Redesigning a nanobody against an acyl-CoA thioester hydrolase

The target is an acyl-CoA thioester hydrolase from Castellaniella: MPPDRTNPPGELSIRVYYEDTDAGGVVYYANYLKFFERGRTEWLRALGMDQHTLATQERMMFVVKHADIAYRQPARLDDRILVRTAVTGLGASTIRFGQQALRDDTLLASADIQVCTVHALSFKPIRLSPSIRDLLEKALH

The starting nanobody, numbered sequentially rather than by an antibody scheme: QLQLVESGGGLVQAGGSMRLSCAASRNVYDLRVGWHRQAPGKQRELVAKIVFGNTDYADSVKGRFTISRDNTKNTVYLQMNSLKVEDTAVYYCAAFDIFLKGEYWGQGTQVTVSS

All structures here are predicted, and the binding outcomes are computed from them, not measured.

The first design makes the mutation I98F in the nanobody's CDR3, where isoleucine rests against the target's H141. The change is predicted to stabilize the complex, and this design becomes the incumbent, the one to build on. F98 lies against target T88 instead, and the binder's F99 gains contact with target G98, while CDR1 and CDR2 trade some contacts for others. The larger ring probably reseats the loops.

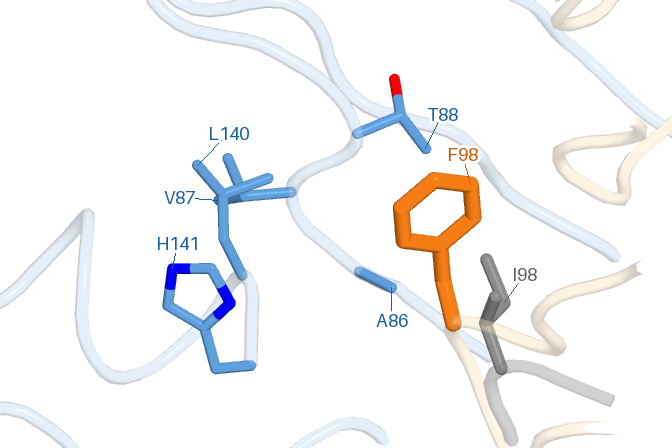
I98F near target T88, L140 and H141, with the old side chain gray, the new one orange and target residues blue. Only one of the repeated predictions is pictured each time, with dashes for its possible hydrogen bonds; the text follows the consensus of the predictions, so the two can differ.

D30T alters a CDR1 aspartate that hydrogen-bonds to target Q100 and touches target S110. It is expected to reduce affinity, so D30 stays. Threonine keeps the bond to Q100 but leaves S110, and the binder's Y29 loses a hydrogen bond to target D68. The branched side chain may shift the loop.

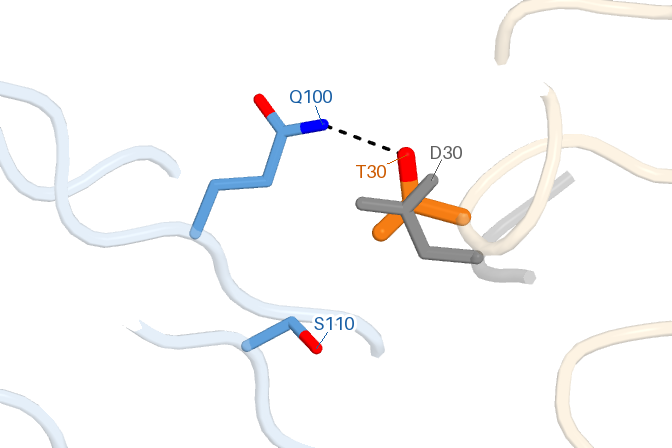
D30T beside target Q100 and S110.

G53N+L100E changes a CDR2 glycine with no consistent target contact and a CDR3 leucine that only grazes target R84. Together they are expected to enhance affinity, and both enter the incumbent. N53 brushes target D68 and D112, while E100 forms a salt bridge with R84. Both put polar groups near charged ones, and this design cannot tell us which matters.

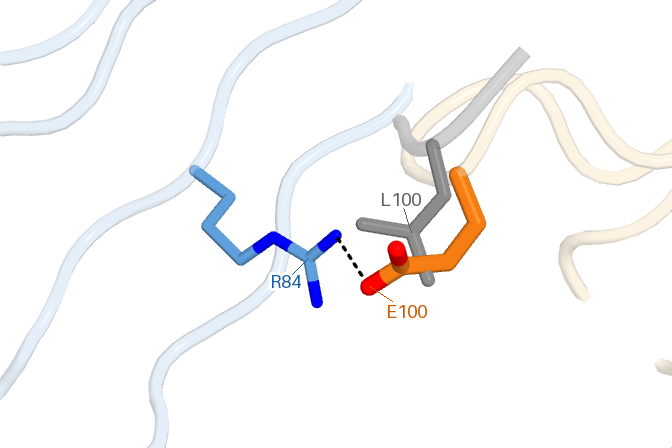
L100E beside target R84.

F98G removes the binder ring that sits against target T88. This is predicted to destabilize the complex severely, and F98 is kept. The nanobody can no longer be placed reliably on the target. Glycine probably leaves a gap and loosens CDR3.

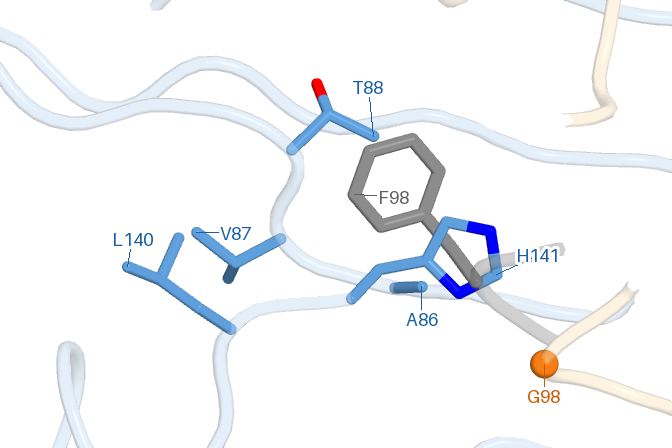
F98G with target A86, T88, L140 and H141.

In CDR2, V51N swaps a valine touching target T88 for a polar amide. Predicted affinity is essentially unchanged, and the incumbent stands. N51 gives up T88 and just reaches target D112. The binder's F52 leaves target G98 but picks up target D68 and S110, so the gains and losses may cancel.

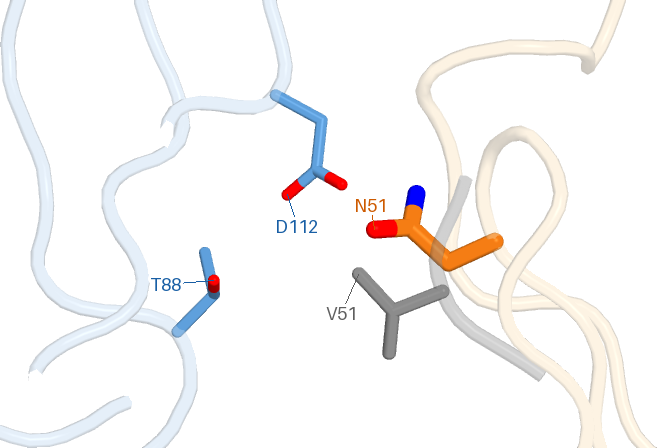
V51N with target T88 and D112.

D30P+F98S replaces both the aspartate bonded to target Q100 and the ring on target T88. The pair is expected to reduce affinity sharply and is dropped. No dependable binding arrangement emerges. Proline cannot make the aspartate's side-chain hydrogen bond and serine offers little nonpolar surface, so either could be responsible.

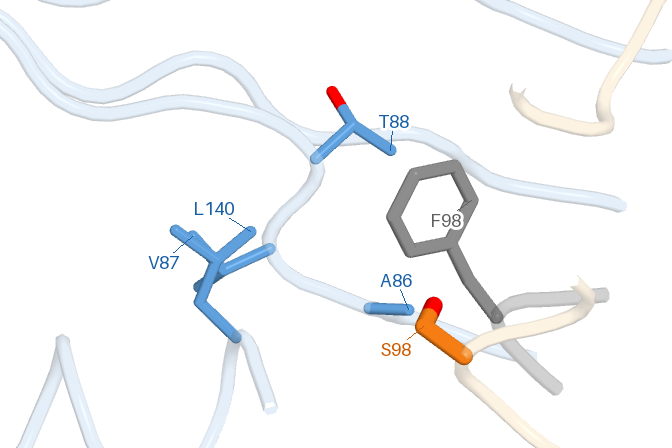
F98S laid onto the earlier design's pose, near target A86, T88 and L140.

V51I+N54R changes two CDR2 residues: the valine on target T88 and an asparagine hydrogen-bonded to target R96 and D112. The combination is predicted to stabilize the complex and is carried forward. I51 stays on T88, R54 makes a salt bridge with D112, and the binder's F98 now also reaches target L140. R54 lies along R96 despite their shared positive charge, a cost the nearby aspartate may offset. Neither mutation can be credited alone.

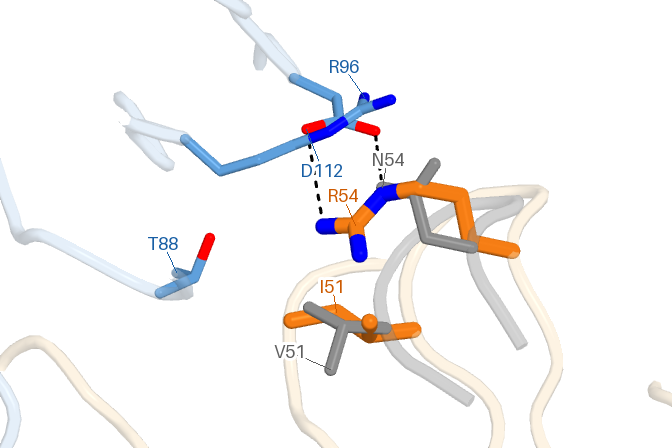
V51I+N54R with target T88, R96 and D112.

L31Y+F98I alters a CDR1 leucine with no lasting target contact, along with the ring that spans target T88 and L140. Affinity is expected to fall, so neither mutation is kept. Y31 finds no partner, I98 touches target A86 and H141 instead, and the binder's K101 loses its hydrogen bond to the backbone of target A139. The contacts point to position 98, though Y31 could contribute.

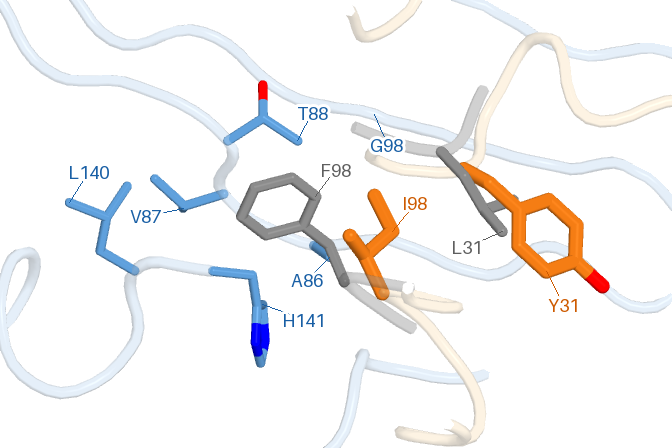
L31Y+F98I with target A86, T88, L140 and H141.

I51Q puts glutamine in place of the binder isoleucine next to target T88. It is predicted to destabilize the complex, and I51 remains. Q51 still touches T88, and the binder's R32 even gains a hydrogen bond to that residue's backbone, so the contacts do not explain the loss.

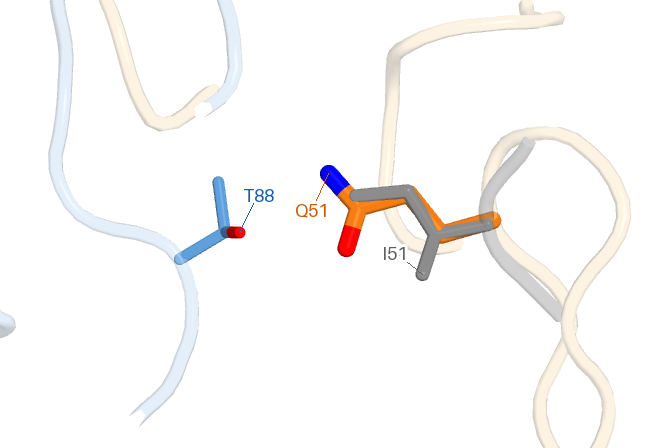
I51Q beside target T88.

F98I, now on its own, replaces the ring lying on target T88 and L140. This is expected to reduce affinity, and the incumbent holds. I98 touches only target H141, while the binder's I51 loses T88 and its K101 loses target A139. New hydrogen bonds from CDR1 and CDR2 apparently cannot make up for the ring's packing.

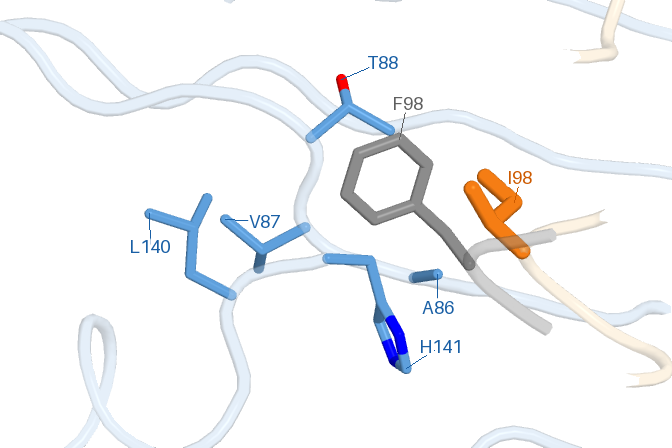
F98I with target T88, L140 and H141.

K101R exchanges the CDR3 lysine bonded to the backbone of target A139 for another positive residue. The predicted stability of the complex hardly moves, so K101 stays. Arginine keeps that bond and adds packing and a backbone hydrogen bond at target H141. That residue ends the chain and may be too mobile for extra contacts to count for much.

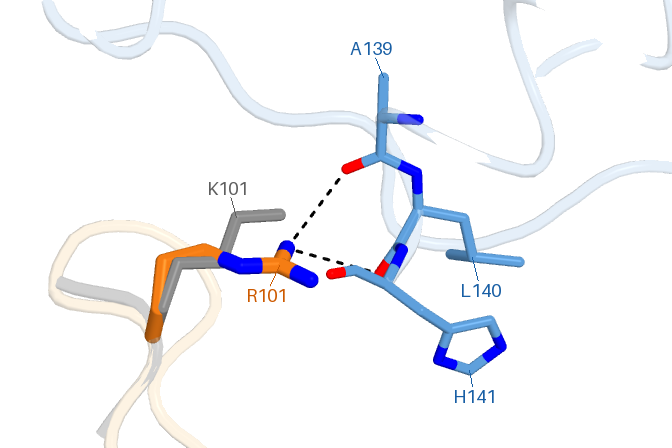
K101R beside target A139, L140 and H141.

With F98V, a small branched side chain replaces the ring against target T88 and L140. The mutation is predicted to destabilize the complex and is discarded. Valine touches target A86 and T88 but misses L140. Being hydrophobic seems insufficient here without phenylalanine's reach and flat face.

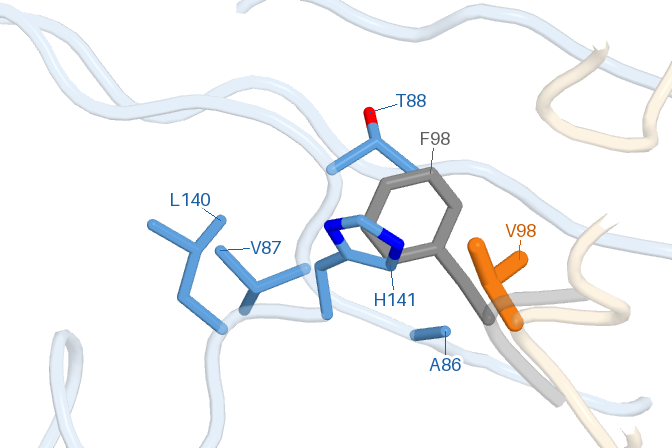
F98V with target A86, T88, L140 and H141.

N53D+K101V changes two hydrogen-bonding binder residues: N53 pairs with target D68, and K101 with the backbone of target A139. The design is expected to reduce affinity and is set aside. D53 brings a negative charge close to D68, V101 trades the backbone bond for contact with target H141, and the binder's F98 slips off target L140. Charge repulsion and the lost contacts are both plausible causes.

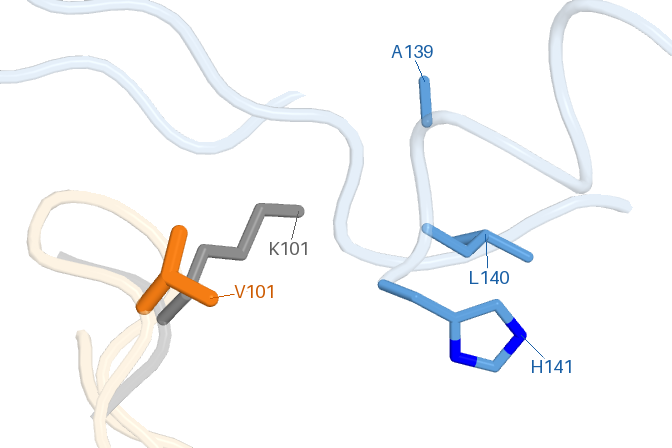
K101V beside target A139, L140 and H141.

E100L restores the original leucine where the binder's glutamate forms a salt bridge with target R84. Expected affinity stays about level, and the incumbent keeps E100. Leucine makes only glancing contact with R84, so the bridge seems to add little. This hints that G53N drove the earlier paired gain, although the surrounding design has since changed.

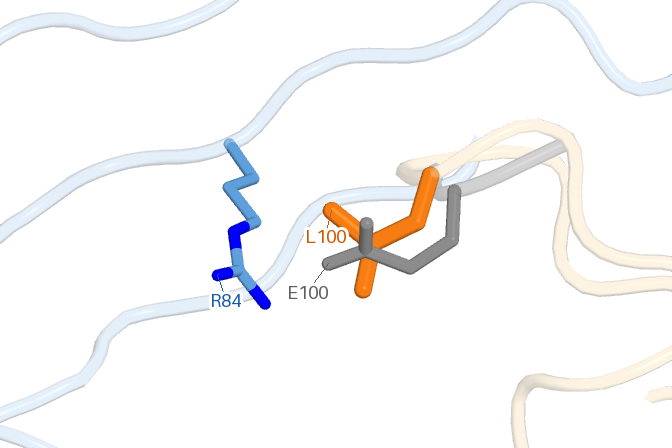
E100L beside target R84.

F52Y adds a hydroxyl to the CDR2 ring that lies over target G98, A111 and D112. It is expected to enhance affinity and gives a new incumbent. Tyrosine keeps those contacts and hydrogen-bonds to the backbone of A111. That bond likely outweighs the packing lost between binder D30 and target S110, and between binder I51 and target T88.

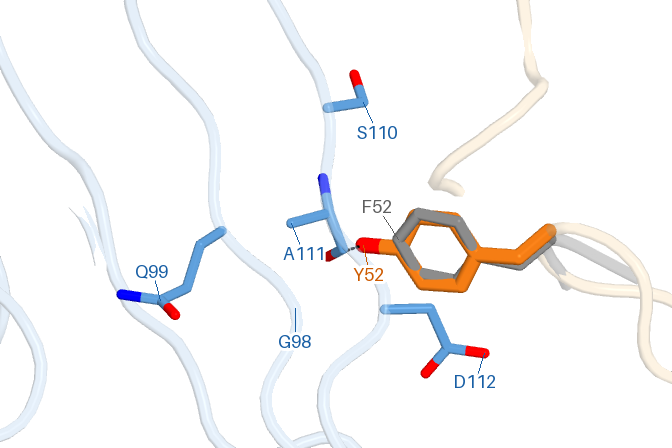
F52Y with target G98, A111 and D112.

The best design overall is V51I+F52Y+G53N+N54R+I98F+L100E. Its interface is modelled with confidence, and its mutations together are expected to enhance affinity greatly over the start.

Its sequence is: QLQLVESGGGLVQAGGSMRLSCAASRNVYDLRVGWHRQAPGKQRELVAKIIYNRTDYADSVKGRFTISRDNTKNTVYLQMNSLKVEDTAVYYCAAFDFFEKGEYWGQGTQVTVSS

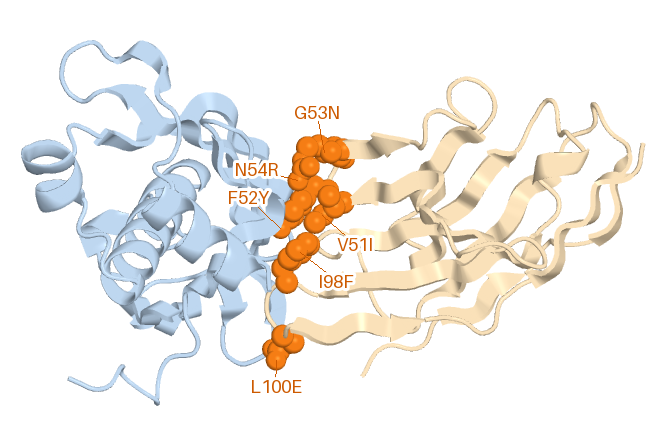
The final complex, with the target pale blue, the binder pale orange and side chains that differ from the start as orange spheres.

Against this target, the predictions favor aromatic rings laid across the strands. The binder's F98 spans target T88 and the helix residue L140, and every smaller replacement tried there fares worse. Binder position 52 prefers tyrosine, which both packs and bonds to the target backbone. The binder's F99, never varied, covers target R84 to A86 and G98 to Q100.

Around these rings, the favored design places polar side chains: D30 for target Q100 and S110, a neutral N53 for target D68, R54 for target D112, and lysine (or equally arginine) at 101 for the backbone of target A139. The evidence for N53 and R54 comes only from paired mutations. Binder position 51 does better with isoleucine than glutamine, while position 100 accepts glutamate or leucine.

Above all, the predictions argue against shrinking F98. They also disfavor threonine at binder position 30, and aspartate at 53 combined with valine at 101. Extra contacts with target H141 or a salt bridge to target R84 bring little predicted benefit.